# Mutations at an Antibody–Lipoprotein Interface, Round by Round

The target is a lipoprotein from an unclassified Streptomyces, and the binder is an antibody Fv, a paired heavy chain (HC) and light chain (LC). Every structure and every binding outcome here comes from computation; nothing has been measured in a laboratory.

Target sequence: MGRQHGVRTGLTVGAAVLALLAGGCGGSDSDAESKSTYDKKAKTQQIGTAGGECPLPVAFDIPASWKISTPEDAENPPAVGTAVKICGLDARHGGTAGSFELYHQPWQATSARSALEQFVAWDKRYRGVEDVVYRDTKMGPYEAVELSYTALNEVLDHDQKRTQIGFRTPKGLVVIDIHAMDPVDHDALLPEVDRIKDTLKEA

Starting design, heavy then light chain: VH: QVQLVQSGAEVKKPGASVKVSCKASGYTSRRTSVNWVRQAPGQGLEWMGLIAPLFGIINYAQKLQGRVTMTTDTSTSTAYMELRSLRSDDTAVYYCARLDFFDMRFYWGQGTLVTVSS VL: DIQMTQSPSSLSASVGDRVTITCKASQNIEDSLGWYQQKPGKAPKRLIYSASYLLSGVPSRFSGSGSGTEFTLTISNLQPEDFATYYCQQDYEFPYTFGQGTKLEIK

The predicted pose of the binder on its target:
């Protein structure tokens, strides 16, 4: 099995470019290089609200160009352990061939760490993994755990980067799974995690 | 608005079984659990168990394990609780309570009195 | 099973008073505690989830606090409609368990 690059079309790295411009913008930027690299001037949409396509315990902003998808089989949505997939946030129309896949599980005893262990377990069993790192962080007001690793893939031209972030809310655990076939696209999505952190609020 | 309607009161002999139904009407989310809670006359609340089909979860109170079965029928939006080998101390009002995982609110049925007497 | 112990078992208070009901868990349940109100002949009603989060429509004179093993429900400016029995319940791990209840009587 070989490795494959993800297809990249016209990556609009507006977040990276506009972050540089926002960092260098005259008079209004007091801390350019210590801040998020996402494009603060990009048009956004809010997801997670009760009336939206992707109801979650939390709401946050994503680029307006991203498309929201819901599981095709609502009776049997994808699941990882007890975490059930709620929706995907497809970044392709924003120029990045990747997505955020959003999961919710309502049970209180499951820690973020233990839920993330279920996400990496499939890759450990079937593909092999390298460079597994768990890092404590925050998602808005919530304590969070970030998991990153490299999944080995004999079909692709290269290994696949994986990042998940789990955080517990009063309504249960949320997991953001950052999914891209190509490592460049994976890395291009990471600045948008900072937008989520900066705009996160109770739904 | 979600409403839960339970089956009517029942009088049973010791050793019999009872099956209580709980039908939801109005808009319901599949991101829910159905809890069953009973209350003997003059007593406190006792959690019996829950079922959350979307998440693949069924869990029963240990003292009822082996005597209780909880099921759902998604085509009719109805949950069921069956209690077997009834004893006089199973006399209680039986409530179904649907928890909506988005708003964290319980929606309660009106209760079903089950009386077990010889 | 996690045991939930409420105190007091009953109390009497006047309209306008502040009352406090305590719930102790037999082990650490983090903040996984709910508070319920039940009036005679009625189904219970959830007031609070995750120790301190008030459901919409519940008067702000109700508040919850605590974590770990000790939790409190506080009712400020007690009103005649607050006469009821109150229960705590842990939802930290299966099987879920209720406290024995606290009957609040209004003089």
């Amino acid at each position: 099995m070989g490795r494959q690059h993800g297809v990249r079309t016209g990556l609009t790295v507006g977040a990276a470019v506009l972050a540089l411009l926002a960092g260098g913008c005259g008079g209004s930027d007091s801390d350019a290089e210590s801040k998020s690299t996402y494009d603060k001037k990009a048009k956004t949409q809010q997801i997670g609200t009760a009336g939206g396509e992707c109801p979650l315990p939390v709401a946050f902003d994503i680029p307006a160009s991203w498309k929201i998808s819901t599981p095709e089989d609502a009776e049997n949505p994808p699941a990882v352990g007890t975490a059930v997939k709620i929706c995907g946030l497809d970044a392709r129309h924003g120029g990045t061939a990747g997505s955020f896949e959003l999961y919710h599980q309502p049970w209180q005893a499951t820690s973020a760490r233990s839920a993330l262990e279920q996400f990496v377990a499939w890759d450990k069993r079937y593909r092999g993994v390298e460079d597994v790192v768990y890092r404590d962080t925050k998602m808005g007001p919530y304590e969070a755990v970030e998991l990153s690793y490299t999944a080995l893939n004999e079909v692709l031209d290269h290994d696949q980067k994986r990042t998940q972030i789990g955080f517990r809310t009063p309504k249960g655990l949320v997991v953001i799974d950052i999914h891209a076939m190509d490592p460049v696209d994976h890395d291009a999505l990471l600045p948008e995690v900072d937008r989520i952190k900066d705009t996160l609020k109770e739904a | 608005q979600v409403q839960l309607v339970q089956s009517g009161a029942e009088v049973k002999k010791p050793g019999a079984s009872v099956k209580v139904s709980c039908k939801a009407s109005g808009y319901t989310s599949r991101r829910t659990s159905v809890n069953w809670v009973r209350q003997a006359p003059g007593q406190g609340l006792e959690w019996m168990g829950l079922i959350a089909p979307l998440f693949g979860i069924i869990n029963y109170a240990q003292k009822l394990q082996g005597r209780v079965t909880m099921t759902t029928d998604t085509s009719t939006s109805t949950a069921y609780m069956e209690l077997r080998s009834l004893r006089s101390d199973d006399t209680a009002v039986y409530y179904c309570a649907r928890l909506d995982f988005f708003d964290m609110r319980f929606y309660w049925g009106q209760g079903t009195l089950v009386t077990v007497s010889s | 099973d996690i045991q939930m112990t409420q105190s007091p078992s009953s109390l009497s208070a006047s309209v306008g008073d502040r009352v406090t009901i305590t719930c102790k868990a037999s082990q650490n349940i983090e903040d996984s505690l709910g508070w319920y109100q039940q009036k005679p002949g009625k189904a219970p009603k959830r007031l609070i989830y995750s120790a301190s989060y008030l459901l919409s429509g519940v008067p702000s004179r109700f508040s919850g606090s605590g974590s770990g093993t000790e939790f409190t429900l506080t009712i400020s400016n007690l009103q005649p409609e607050d006469f009821a029995t109150y229960y705590c319940q842990q939802d930290y791990e299966f099987p879920y368990t209720f406290g024995q209840g606290t009957k609040l009587e209004i003089k």

Residues are numbered sequentially along each chain. In the starting model, target Trp107 is the centerpiece: HC Leu50, Ala52, Phe55, Ile57 and Phe101 surround it, joined by LC Phe94. HC Phe102 rests on target Pro55 and Leu56, HC Leu54 on target Pro77, and HC Arg30 forms a salt bridge with target Glu75. The light chain covers target Pro170 with Tyr49, Ser50 and Tyr53, and meets target Ala109 through Tyr92.

Each round changes the template, meaning the best design so far. A variant replaces the template only if it is predicted to bind better.

## Round 1: HC P53T

What's P53T, in the second heavy-chain loop, likely to do to binding? Likely nothing: it is predicted to bind about as well as the template, which stays. Neither Pro53 nor Thr53 keeps a steady contact with the target, so a swap here probably has little to act on.

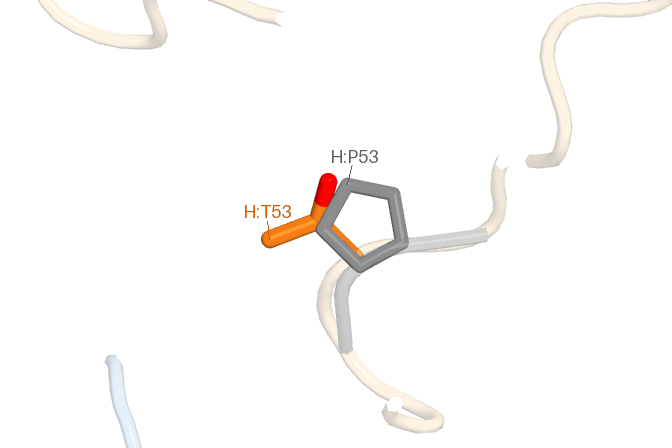
Close-up of HC P53T, with the old side chain in gray, the new one in orange and target residues in blue, though none is close enough to be drawn here. Each close-up shows one of several predicted models, with close polar atoms joined by dashes; some don't hold up in repeat predictions, and the text doesn't count them.

## Round 2: HC F55Y

Could you say whether, after F55Y, the binder attaches to the target better than before? Yes, it is predicted to attach better, and Tyr55 joins the template. Phe55 lies against target Val84, Pro106 and Trp107. Tyr55 keeps all three, also touches target Gln105, and hydrogen-bonds to target His104. The likely reason is that tyrosine stays aromatic while its hydroxyl gives the polar histidine a partner.

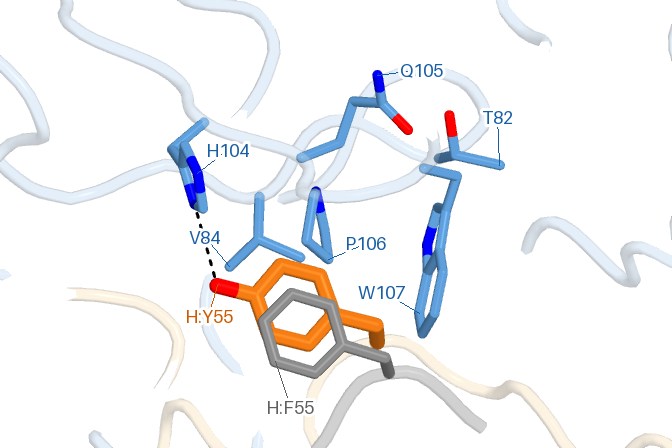
Close-up of HC F55Y with target Thr82, Val84, His104, Gln105, Pro106 and Trp107.

## Round 3: HC R31K with LC S32G

Is the variant carrying both R31K and S32G a weaker or stronger partner for the target? Apparently neither; the prediction is about level, and the template stays. HC Lys31 keeps the positive charge and the contact with target Ile86 that Arg31 had. LC Gly32 has no side chain to hold Ser32's contact with target Gln108. Perhaps neither change matters much, but a pair can also hide two effects that cancel.

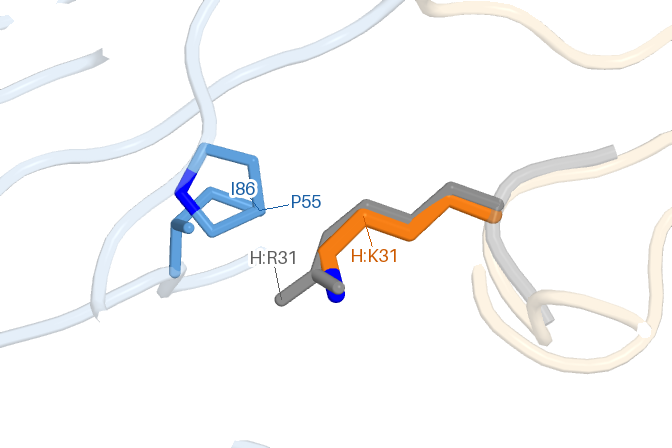
Close-up of HC R31K with target Pro55 and Ile86.

## Round 4: LC S50I

What's S50I, in the second light-chain loop, likely to do to binding? Likely diminish it, and by a large margin, so the template stays. The Ser50 side chain hydrogen-bonds to the backbone of target Pro170 and rests against that residue. Ile50 still touches Pro170 and reaches target Trp107, but it cannot make the hydrogen bond. Meanwhile HC Leu50 loses its own contact with Trp107. The bulkier side chain may be disturbing its neighbors.

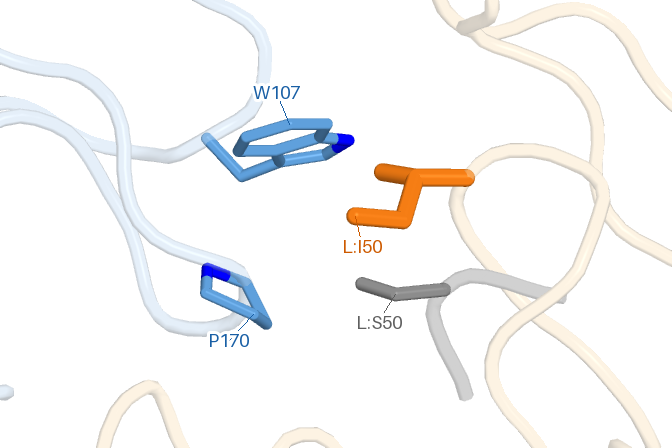
Close-up of LC S50I with target Trp107 and Pro170.

## Round 5: HC I57D

After I57D, does the binder attach better than before? No, it is predicted to attach far less well, and the template stays. Ile57 lies against target Trp107. Asp57 remains in contact and even gains a hydrogen bond to that tryptophan. Elsewhere, HC Phe102 loses target Pro57 and His104. These contacts don't account for so large a drop.

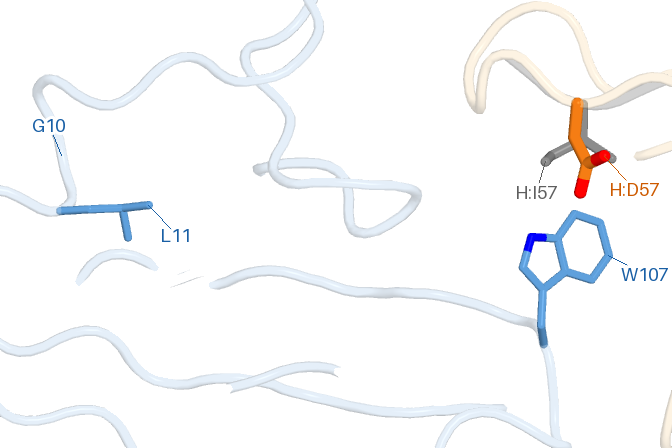
Close-up of HC I57D with target Gly10, Leu11 and Trp107.

## Round 6: HC L54F with HC M104Q

Is the L54F and M104Q variant a weaker or stronger partner? Stronger, the prediction says, and both mutations enter the template. Leu54 touches target Pro77 and Val84; Phe54 keeps both and adds target Ile86. Met104 rests on target Lys171, whereas Gln104 only grazes Lys171 and Pro170. The larger nonpolar surface of Phe54 is a plausible source of the gain, but this round cannot divide the credit.

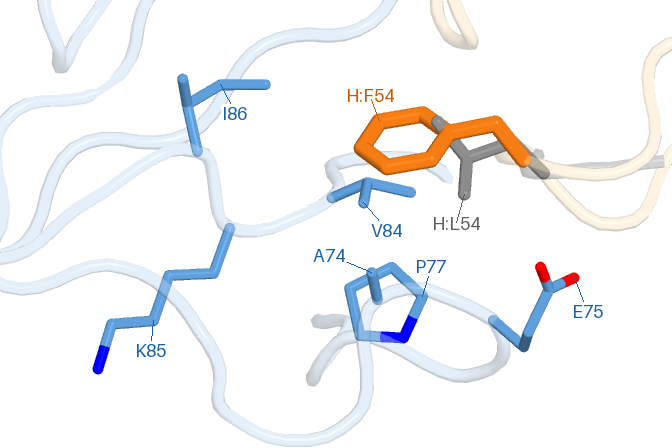
Close-up of HC L54F with target Ala74, Glu75, Pro77, Val84, Lys85 and Ile86.

## Round 7: HC R31M with LC Y53F

What's this pair, R31M and Y53F, likely to do to binding? Likely nothing; it is predicted to match the template, which stays. HC Met31 holds the same contacts as Arg31, with target Pro55 and Ile86. LC Phe53 still lies against target Pro170, as Tyr53 does. The preserved contacts fit the level result, though the two effects remain untested apart.

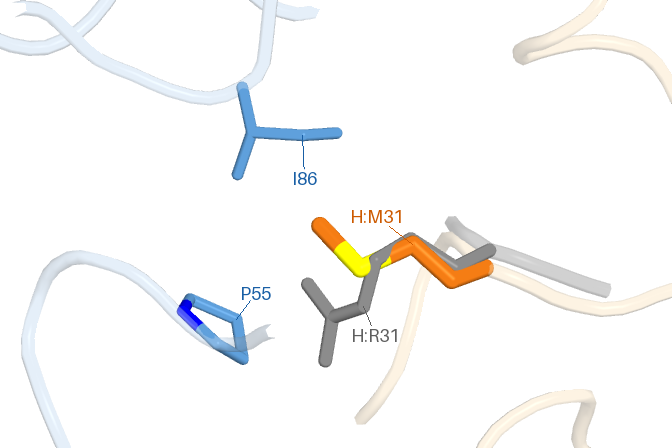
Close-up of HC R31M with target Pro55 and Ile86.

## Round 8: HC Y55F

Round 2's mutation is now reversed on the newer template. Does the binder attach better with Phe55? No, it is predicted to attach far less well, and Tyr55 stays. Phe55 still covers target Val84, Pro106 and Trp107, but the hydrogen bond to target His104 is gone, along with the contacts to His104 and Gln105. Since only the hydroxyl has been removed, its polar contribution probably matters here.

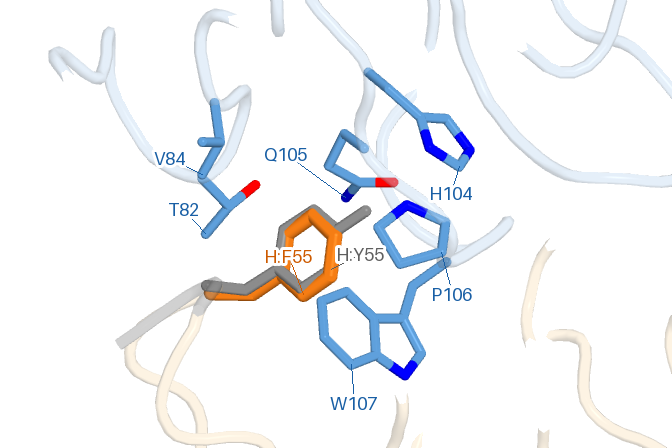
Close-up of HC Y55F with target Thr82, Val84, His104, Gln105, Pro106 and Trp107.

## Round 9: LC Y96W

Is the Y96W variant, changed in the third light-chain loop, a weaker or stronger partner? Far weaker, by prediction, and the template stays. Tyr96 merely skims target Trp107, while Trp96 settles firmly against it. Yet HC Tyr55 loses its contacts with Trp107 and target Gln105. The larger side chain may crowd a tryptophan that is already well covered.

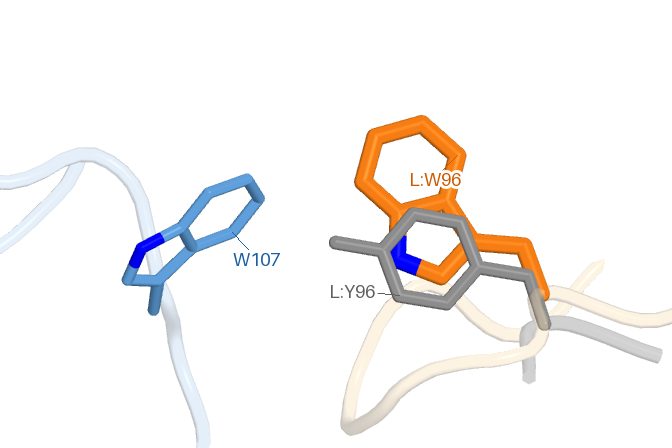
Close-up of LC Y96W with target Trp107.

## Round 10: HC F102L

What's F102L, in the third heavy-chain loop, likely to do to binding? Likely enhance it, and Leu102 joins the template. Phe102 touches target Pro55, Leu56, Pro57 and His104. Leu102 keeps only the first two, while its backbone still hydrogen-bonds to target Lys171. In the new model, the HC Arg31 side chain hydrogen-bonds to His104 and to the backbone of Pro55. The smaller leucine may leave room for that arginine.

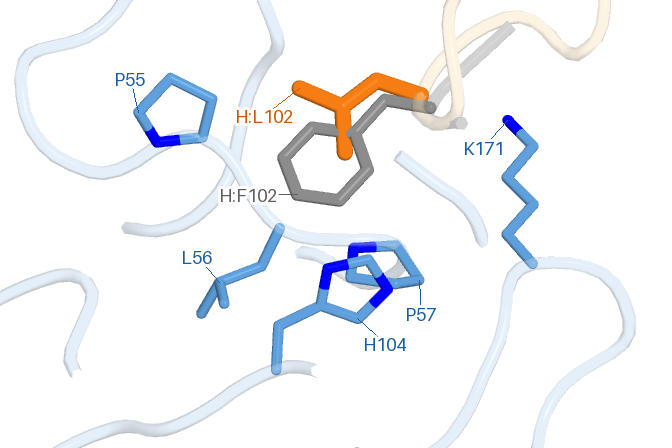
Close-up of HC F102L with target Pro55, Leu56, Pro57, His104 and Lys171.

## Round 11: LC F94Y

After F94Y, is the binder attached better than before? No, far less well by prediction, and the template stays. Phe94 lies against target Trp107, but Tyr94 has no steady contact. HC Leu50 and Phe101 lose their hold on the same tryptophan. The added hydroxyl is probably a poor fit for this nonpolar setting.

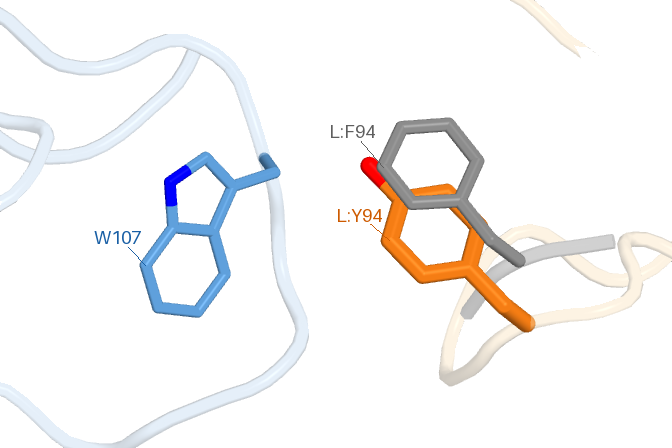
Close-up of LC F94Y with target Trp107.

## Round 12: HC L50D with HC F54V

Is the L50D and F54V variant a weaker or stronger partner? Far weaker, it is predicted, and the template stays. Leu50 rests on target Trp107, and Phe54 covers target Pro77, Val84 and Ile86. The variant's model is too uncertain to show what replaces those contacts. A charge in place of Leu50 and a smaller side chain at 54 could both hurt, but the round cannot separate them.

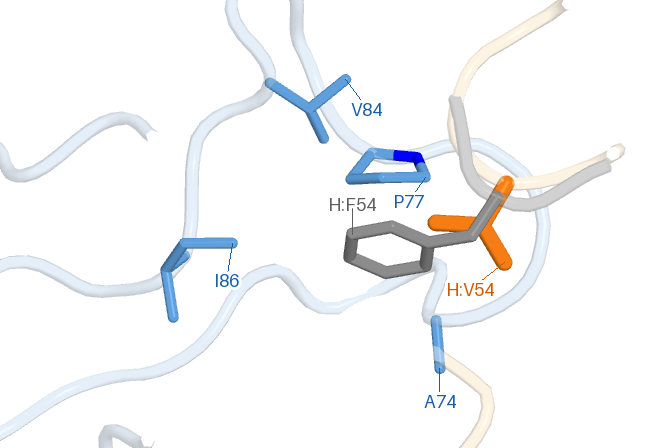
Close-up of HC F54V, laid onto the earlier design's pose, with target Ala74, Pro77, Val84 and Ile86.

## Round 13: HC F54I

What's F54I, on its own, likely to do to binding? Likely diminish it, plainly though not drastically, so the template stays. Ile54 keeps target Pro77 and touches target Glu75, but gives up Val84 and Ile86. HC Tyr55 also loses its packing against target His104 and Gln105. Isoleucine probably offers too little nonpolar surface to replace phenylalanine.

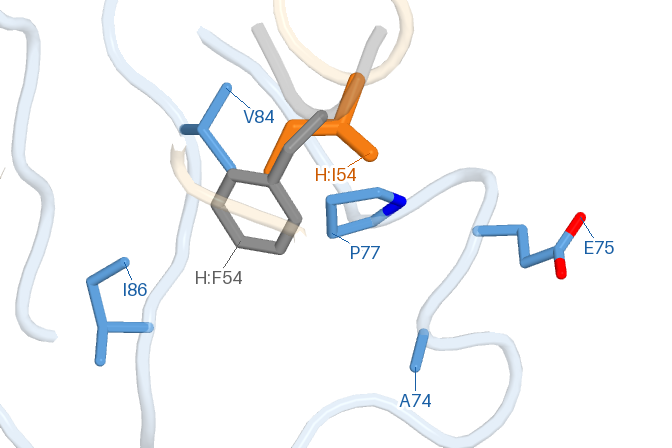
Close-up of HC F54I with target Ala74, Glu75, Pro77, Val84 and Ile86.

## Round 14: HC F54L with HC L102F

This pair brings back the starting residues at both positions. Does the binder attach better? No, far less well by prediction, and the template stays. Leu54 keeps only target Pro77. Phe102 regains target Pro57 and His104, but HC Arg31 loses its hydrogen bonds to His104 and the Pro55 backbone. Both reversals may contribute; their shares are unknown.

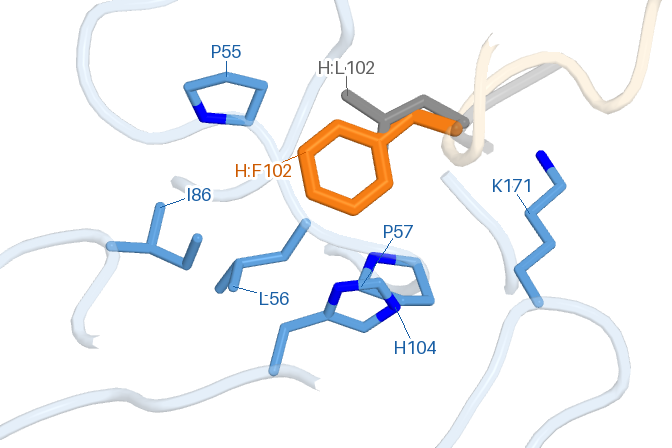
Close-up of HC L102F with target Pro55, Leu56, Pro57, Ile86, His104 and Lys171.

## Round 15: HC L102I with LC Y49A

Is the variant with L102I and Y49A a weaker or stronger partner? Far weaker, by prediction, and the template stays. Leu102 rests on target Pro55 and Leu56, while LC Tyr49 only grazes target Pro170, Lys171 and Glu202. The variant has no reliable model, so its contacts cannot explain the loss or show which mutation matters more.

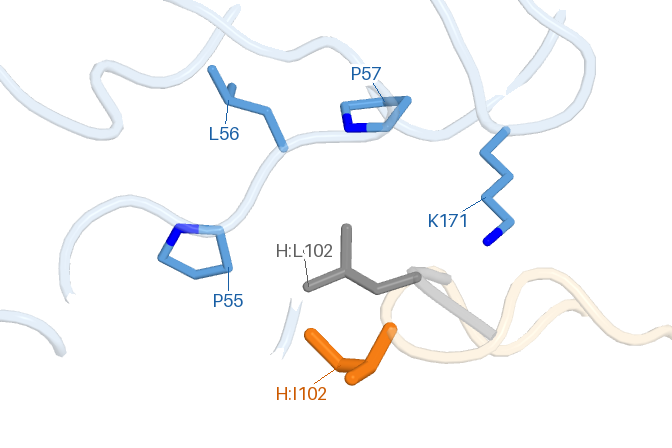
Close-up of HC L102I with target Pro55, Leu56, Pro57 and Lys171.

## Round 16: HC I57E

What's I57E likely to do to binding? Likely nothing; it is predicted to be level with the template, which stays. Glu57 still lies against target Trp107, as Ile57 does, though HC Tyr55 loses its contact there. Round 5's aspartate fares far worse at this position. Glutamate's longer chain may place its charge more comfortably, but the templates differ too.

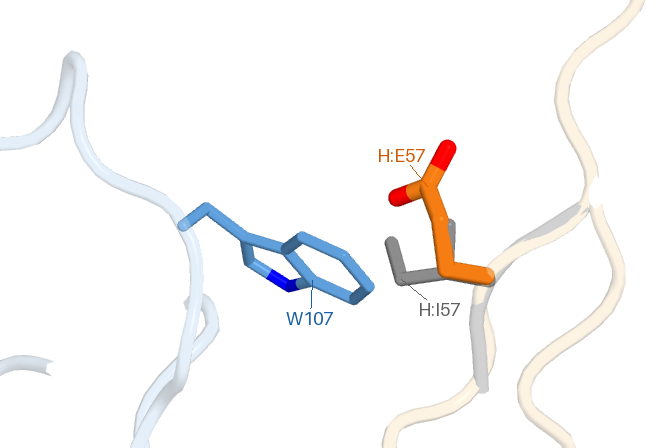
Close-up of HC I57E with target Trp107.

## The Best Design

The template from Round 10 remains the overall best, and it is predicted to bind far better than the starting design. It carries four heavy-chain mutations, L54F, F55Y, F102L and M104Q, and an unchanged light chain.

Final design, heavy then light chain: VH: QVQLVQSGAEVKKPGASVKVSCKASGYTSRRTSVNWVRQAPGQGLEWMGLIAPFYGIINYAQKLQGRVTMTTDTSTSTAYMELRSLRSDDTAVYYCARLDFLDQRFYWGQGTLVTVSS VL: DIQMTQSPSSLSASVGDRVTITCKASQNIEDSLGWYQQKPGKAPKRLIYSASYLLSGVPSRFSGSGSGTEFTLTISNLQPEDFATYYCQQDYEFPYTFGQGTKLEIK

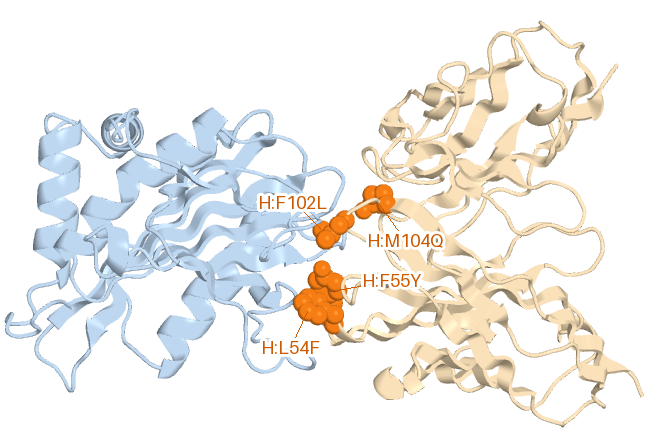
The whole final complex, with the target in pale blue, the binder in pale orange and the side chains that differ from the start as orange spheres.

## What This Target Wants from a Binder

The predictions favor a snug, mostly nonpolar enclosure around target Trp107, with polar groups only where they find a partner. HC 55 gives the clearest lesson: tyrosine beats phenylalanine in both directions, covering the nonpolar patch while reaching His104. HC 54 favors phenylalanine over Pro77, Val84 and Ile86. Isoleucine alone is worse there, while leucine and valine were tested against it only in losing pairs.

At HC 102, leucine is favored over phenylalanine; isoleucine remains unresolved because it arrived with Y49A. On the light chain, the predictions favor keeping Phe94, Tyr96 and Ser50, and avoiding an added hydroxyl at 94 or extra bulk at 96 and 50. More contact with Trp107 is not automatically better.

HC 57 calls for caution: aspartate is costly, yet glutamate is tolerated on a later template. HC 53 accepts threonine, and HC 31 accepts lysine or methionine, each tested alongside a light-chain change. The value of Gln104 is still open, since it came in with Phe54, and so is the cost of replacing HC Leu50, tested only in a pair.